The target was D-glycero-alpha-D-manno-heptose 1-phosphate guanylyltransferase from Alphaproteobacteria.

Target sequence: MVEKKKIDAFILAAGLGKRMEHLTDDIPKPLVKVNNKPLIEYSLEHLINFGIDNLVINLHYKSKQLKSYLNMRSKILKKPVIKFSLEDEKLLDTGGGIAKGLKLISSNPFFILNSDTIRVDRKINVMNKMIEQWDPKLMDFLLLLFPLEKAKYYSSTGDFLIDQYNCVTRAKSNSSVQYIYTGLCLSSISNFEGLSGKTFSINKLWDESIKKKKLHGLIYSGDWLHVGTPEELIYAEKNLKK

Starting minibinder sequence: MDEMDKELREALKEIKKKLKENGANQAEIPYKLKNGIKFNLHAFRVGEDKFAPYLTIKSEEDAEEIYEYLSKFLDE

All structures and binding effects described here were predicted by computation, and none was measured experimentally.

## Design 1: Pro53→Tyr

Against the target, the Pro53→Tyr form was predicted to perform worse than the starting binder, which served as the reference. The mutation put a large aromatic side chain in the binder's third strand. Neither sequence could be placed reliably on the target, so no contact explained the result.

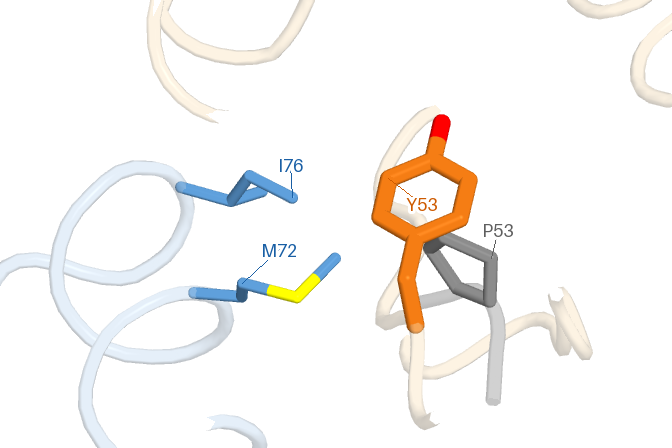
Pro53→Tyr near target Met72 and Ile76, with the old side chain in gray, the new one in orange and target residues in blue. Each close-up shows one of several predicted models, with close polar atoms joined by dashes; some don't hold up in repeat predictions, and the text doesn't count them.

## Design 2: Lys58→Tyr

There was reason to expect that Lys58→Tyr made binding weaker. A binder loop traded a flexible, positively charged side chain for a neutral ring, but its position on the target was uncertain in both forms.

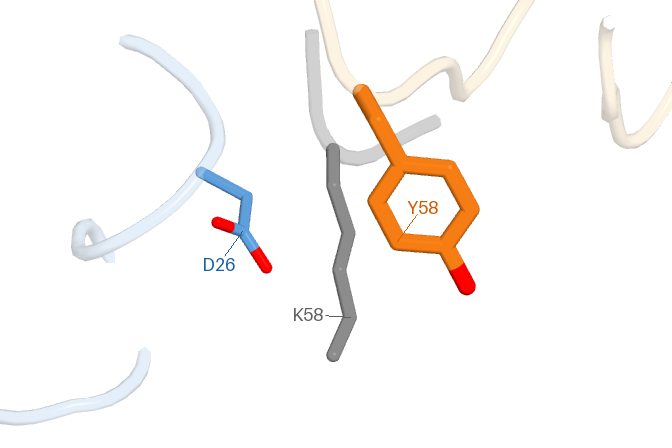
Lys58→Tyr beside target Asp26.

## Design 3: Glu64→Leu

The Glu64→Leu variant's modelled grip on the target was looser than that of the reference. An acidic residue in the binder's second helix became hydrophobic, and no dependable binding geometry emerged.

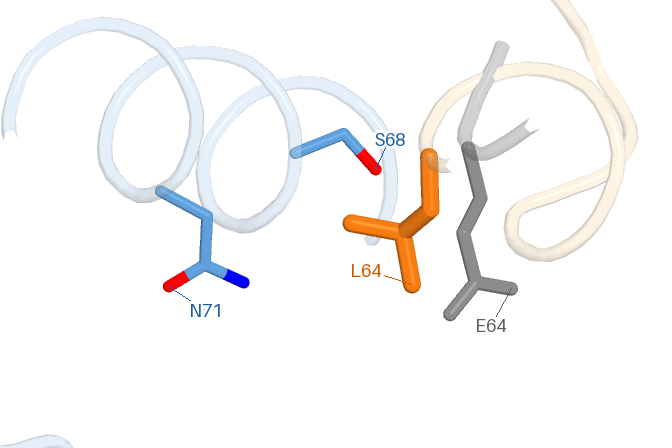
Glu64→Leu near target Ser68 and Asn71, with the old binder superimposed on the new pose.

## Design 4: Tyr67→Phe

Owing to Tyr67→Phe, the complex was predicted to weaken. This second-helix mutation kept the ring and removed its hydroxyl. With the binder's placement unresolved, the loss could not be assigned to a particular hydrogen bond.

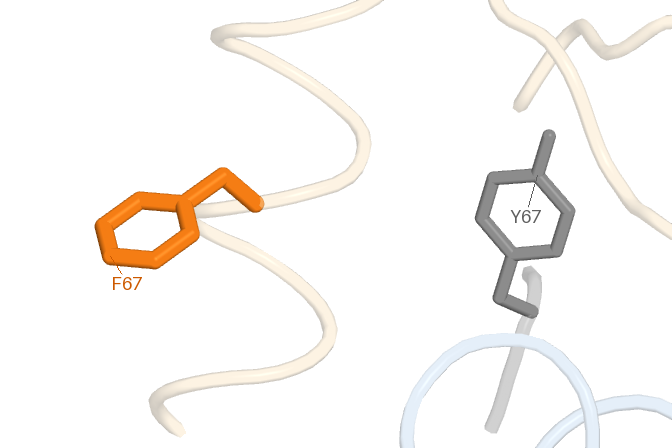
Tyr67→Phe with the old binder overlaid on the new pose and no target residue close enough to draw.

## Design 5: Ile57→Arg

The Ile57→Arg mutation seemed to hurt predicted binding. A branched hydrophobic residue in a binder loop became long and positively charged, and its partners on the target remained undefined.

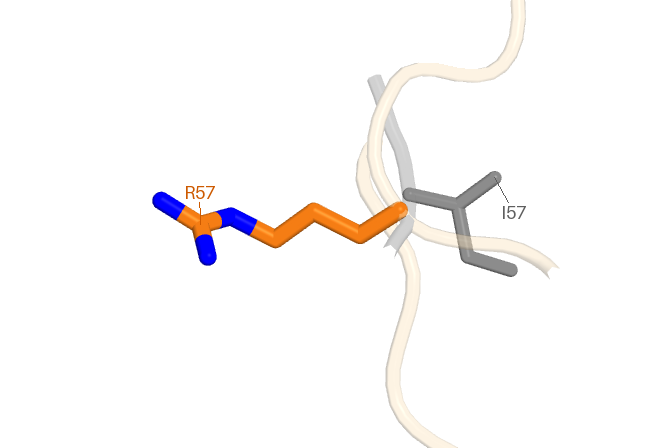
Ile57→Arg, with no target residue within drawing distance.

## Design 6: Pro53→Leu

For the Pro53→Leu variant, binding probably deteriorated, according to the model. Like tyrosine, leucine added bulk and removed proline's constraint on the backbone. Either could have mattered, but the complex was too uncertain to tell.

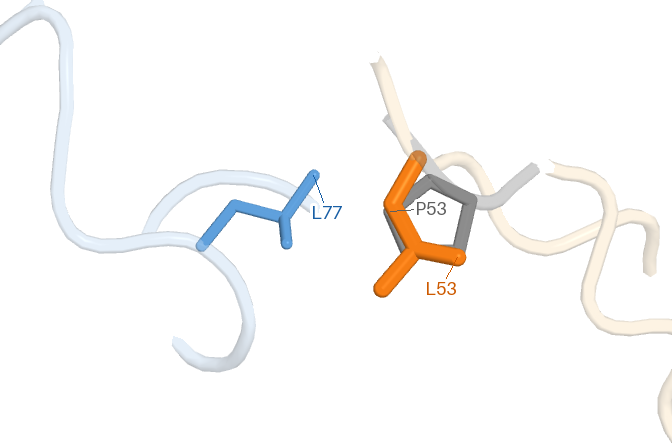
Pro53→Leu near target Leu77, with the old binder superimposed on the new pose.

## Design 7: Lys58→Asn

The Lys58→Asn form performed worse against the target than the reference in the predictions. Both replacements at this loop position removed a positive charge, suggesting that the charge was useful, although neither gave a reliable structure to confirm this.

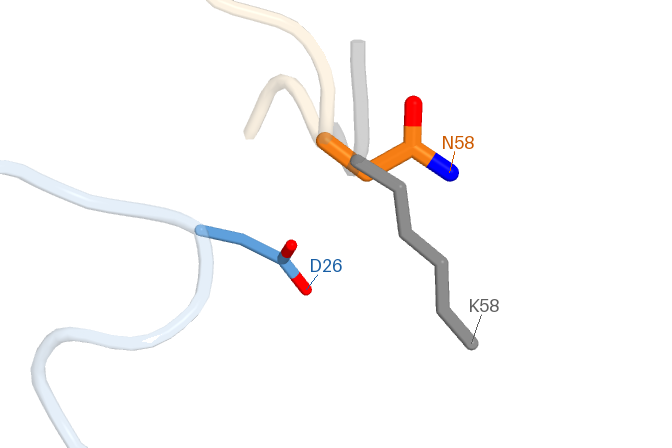
Lys58→Asn beside target Asp26.

## Design 8: Glu60→Leu

Glu60→Leu was expected to make binding weaker. Leucine offered neither the charge nor the side-chain hydrogen bonding of glutamate in the binder's second helix. The binding orientation again stayed unsettled.

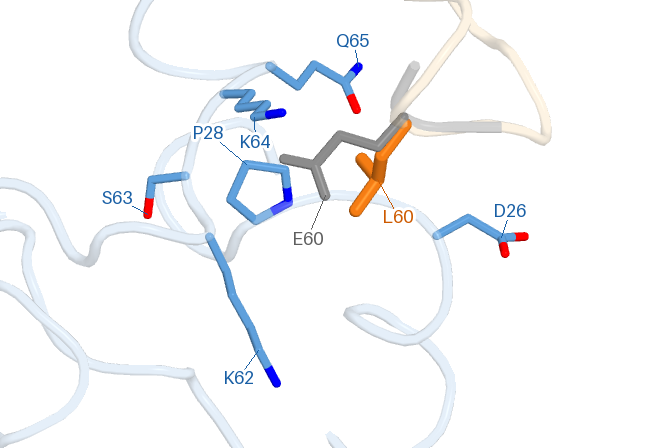
Glu60→Leu among target Asp26, Pro28, Lys62, Ser63, Lys64 and Gln65.

## Design 9: Tyr54→Glu

The Tyr54→Glu variant's computed hold on the target was looser than before. The binder's third strand exchanged a broad aromatic surface for a carboxylate, which is generally costly to bury, but no trustworthy contacts were available to test that explanation.

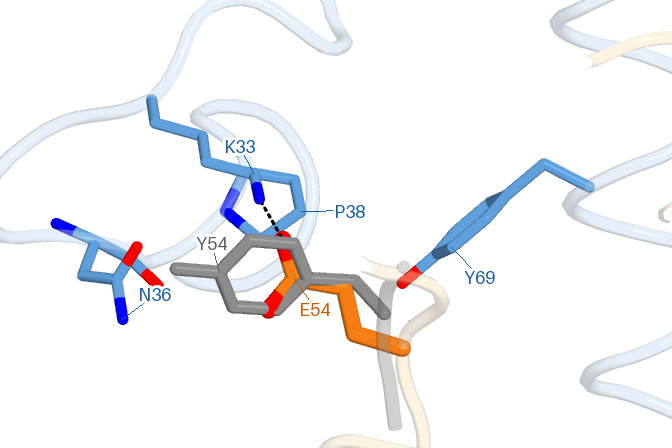
Tyr54→Glu near target Lys33, Asn36, Pro38 and Tyr69, with the old binder overlaid on the new pose.

## Design 10: Ile57→Val/Glu64→Asp

Owing to Ile57→Val/Glu64→Asp, the modelled complex weakened. The loop and helix side chains each lost one carbon while keeping their chemical character. Their effects could not be separated or traced to contacts, and the starting binder remained the reference.

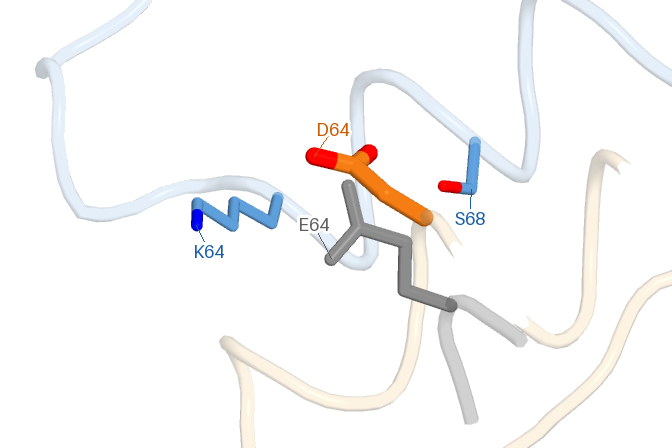
Glu64→Asp near target Lys64 and Ser68.

## Design 11: Arg45→Lys

The Arg45→Lys mutation seemed to help predicted binding greatly. The binder now took up a well-defined position on the target, yet Lys45, in its second strand, made no consistent contact across the interface.

The contacts therefore did not explain the gain. Lysine kept the positive charge while shedding the bulkier guanidinium group, so an indirect effect on the binder's shape or orientation was possible. This design became the reference.

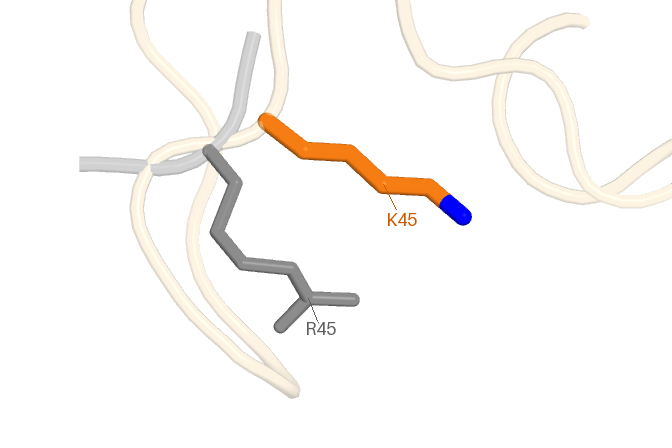
Arg45→Lys, with no target residue near enough to be shown.

## Design 12: Pro53→Phe

For the Pro53→Phe variant, binding was predicted to deteriorate relative to the new reference. Binder Pro53 rested against target Met72, and phenylalanine met the same residue without gaining another partner. Tyrosine, leucine and phenylalanine had now all fared worse, suggesting that proline's compact shape or backbone constraint mattered more than added hydrophobic surface. Proline was retained.

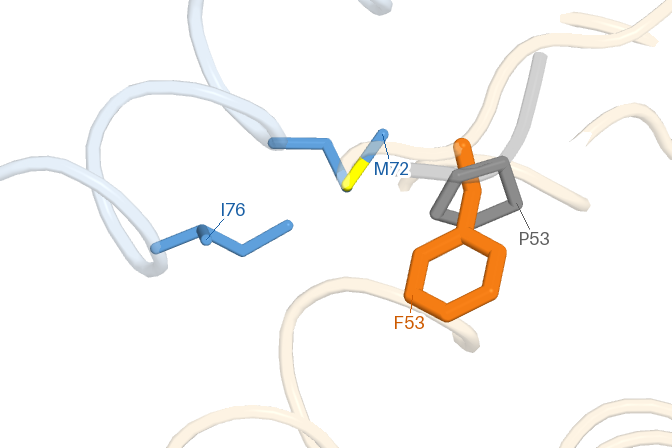
Pro53→Phe beside target Met72 and Ile76.

## Design 13: Phe51→Ile

Against the target, the Phe51→Ile form was computed to perform better than the reference. Both side chains at this third-strand position only grazed target Ile76. The neighbouring binder Lys50, however, began to pack against Ile76 and formed a hydrogen bond to its backbone.

Beta-branched residues such as isoleucine generally suit strands, and the mutation may have seated this strand more favorably against the target. It was carried forward with Lys45.

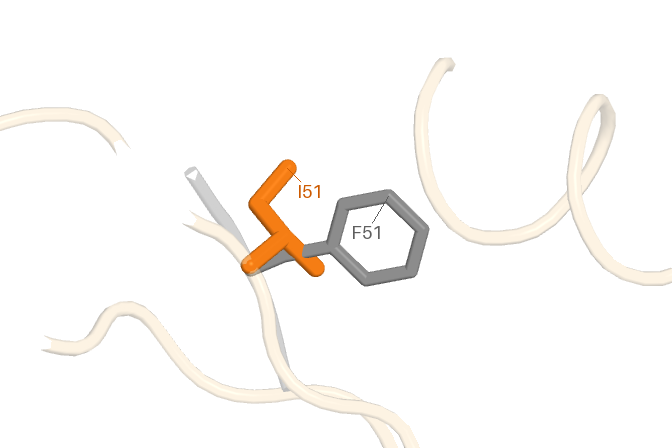
Phe51→Ile, with no target residue close enough to appear.

## Design 14: Ala52→Leu/Ser71→Glu

There was reason to expect that Ala52→Leu/Ser71→Glu made binding stronger. In the binder's third strand, Ala52 had only brushed target Tyr69 and Ile76, whereas leucine packed against Arg73 and Ile76. In the second helix, Ser71 had lain against target Lys75. Glutamate kept that contact, added a salt bridge to the lysine and also reached target Met72. Elsewhere, binder Leu70 gained contact with Met72, while binder Glu28 lost its salt bridge to target Lys33.

Leucine plausibly filled hydrophobic space beyond alanine's reach, and glutamate supplied a complementary charge. Neither was tested alone, so the gain belonged to the pair. Both entered the reference.

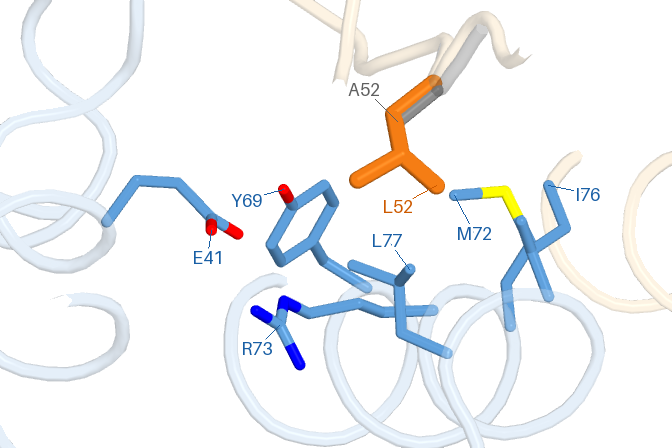
Ala52→Leu among target Glu41, Tyr69, Met72, Arg73, Ile76 and Leu77.

## Design 15: Ala63→Leu

The Ala63→Leu variant's predicted grip was far looser than that of the reference. Ala63, in the binder's second helix, had sat against target Gln65, and leucine extended the contact to Lys64 and Ser68. Binder Glu28 and His42 gained a salt bridge and a hydrogen bond, respectively, to target Lys33, and binder Phe44 reached target Tyr69.

However, binder Asn25, Tyr54 and Thr56 lost their respective contacts with target Asn36, Ile27 and Asp26. The larger side chain may have acted as a wedge, shifting the binder away from these target loop residues. Alanine was kept.

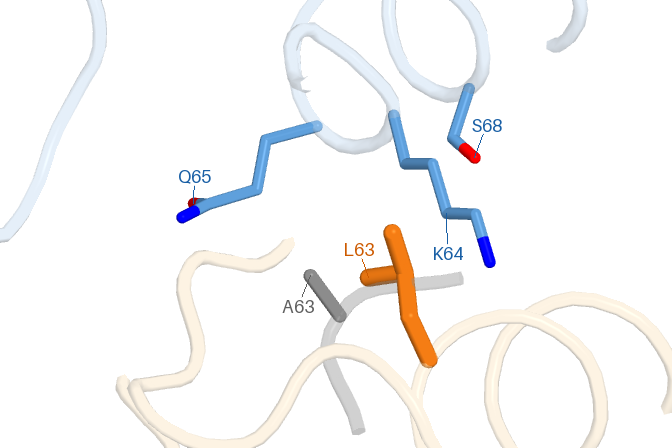
Ala63→Leu beside target Lys64, Gln65 and Ser68.

## Design 16: Phe44→Glu

Owing to Phe44→Glu, the complex was predicted to weaken sharply. Phe44, in the binder's second strand, had covered target Lys37, Pro38 and Glu41. Glutamate formed a salt bridge with Lys37, but gave up the ring's packing and brought a negative charge close to target Glu45.

Binder Asn25 and Gln26 also left target Asn36, and binder Lys50 lost its hydrogen bond to the target Ile76 backbone. New contacts from binder Tyr54 and Thr56 to target Lys33, and from binder Tyr67 to target Gln65, did not compensate. Lost packing and charge repulsion probably outweighed the salt bridge, and the mutation was not retained.

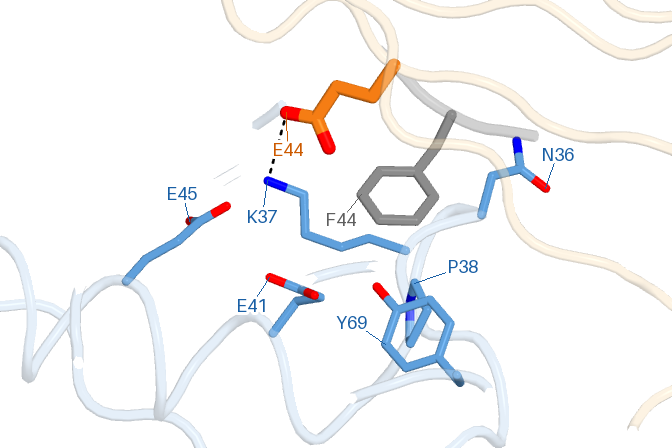
Phe44→Glu among target Asn36, Lys37, Pro38, Glu41, Glu45 and Tyr69.

## Design 17: Ile57→Ala

The Ile57→Ala mutation seemed to hurt modelled binding severely. Binder Ile57 had packed against target Gln65, while its backbone formed hydrogen bonds with Gln65 and with the backbone of target Asp26. Alanine was left in only marginal contact with either.

Binder Asn25, Tyr54 and Thr56 also parted from target Asn36, Ile27 and Asp26, respectively, although binder Glu28, Lys50 and Leu52 gained contacts with target Lys33, Leu77 and Tyr69. The isoleucine side chain apparently held the loop where its backbone could form hydrogen bonds. The reference was unchanged.

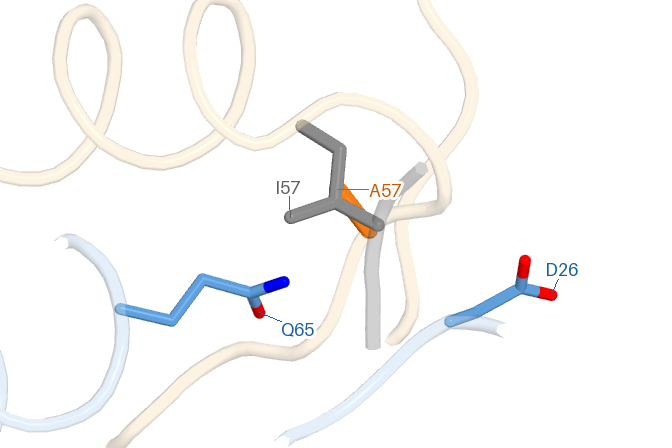
Ile57→Ala beside target Asp26 and Gln65.

## Design 18: Asn25→Gln

For the Asn25→Gln variant, predicted binding persisted essentially unchanged. Both amide side chains at this binder loop position lay against target Asn36, suggesting that the extra methylene group was tolerated but added little. The mutation was not carried forward.

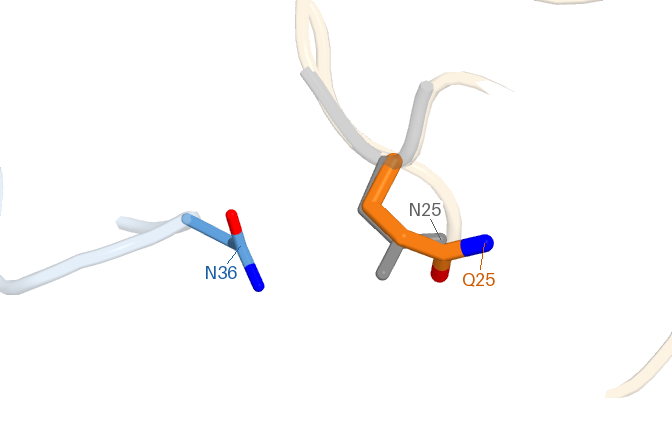
Asn25→Gln beside target Asn36.

## Overall best design

Design 14 was the best overall and carried Arg45→Lys/Phe51→Ile/Ala52→Leu/Ser71→Glu. It was predicted to bind far better than the starting binder, and its interface was modelled with confidence.

Final sequence: MDEMDKELREALKEIKKKLKENGANQAEIPYKLKNGIKFNLHAFKVGEDKILPYLTIKSEEDAEEIYEYLEKFLDE

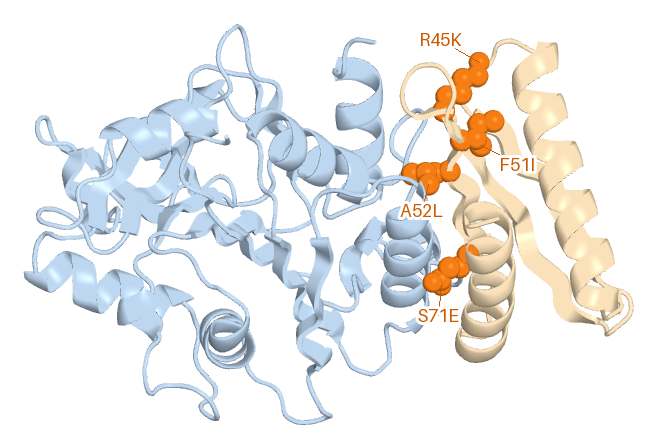
The whole final complex, with the target in pale blue, the binder in pale orange and side chains that differ from the start as orange spheres.

## What the predictions favored

The predictions favored hydrophobic coverage of the target helix around Met72 and Ile76. Binder Pro53, Tyr67, Leu70 and Leu74 gathered around Met72, while Leu52 and Leu74 met Ile76, and Lys50 formed a hydrogen bond to its backbone. Aromatic residues covered the adjoining surface, with binder Phe44 on target Lys37, Pro38 and Glu41, and binder Tyr54 on target Ile27, Pro38 and Tyr69. Isoleucine at binder position 57 appeared to anchor the loop at target Asp26 and Gln65, with a small residue preferred at position 63.

Complementary charges accompanied this packing. Binder Lys58 paired with target Asp26, and binder Glu61 and Glu71 with target Lys64 and Lys75, while binder Glu60 formed hydrogen bonds to the target backbone at Lys64 and Gln65. Leu52 and Glu71 were supported only as a pair, and mutations at binder positions 54, 58, 60, 64 and 67 were assessed only while the binding geometry was uncertain. Binder Lys45 and Ile51 were favored despite little or no direct contact.

On the binder, the predictions argued against larger replacements for Pro53 and, most strongly, against bulk at position 63, an acidic residue in place of Phe44, and truncation of Ile57. Each of those last three created new contacts, but at the expense of established ones that appeared to matter more.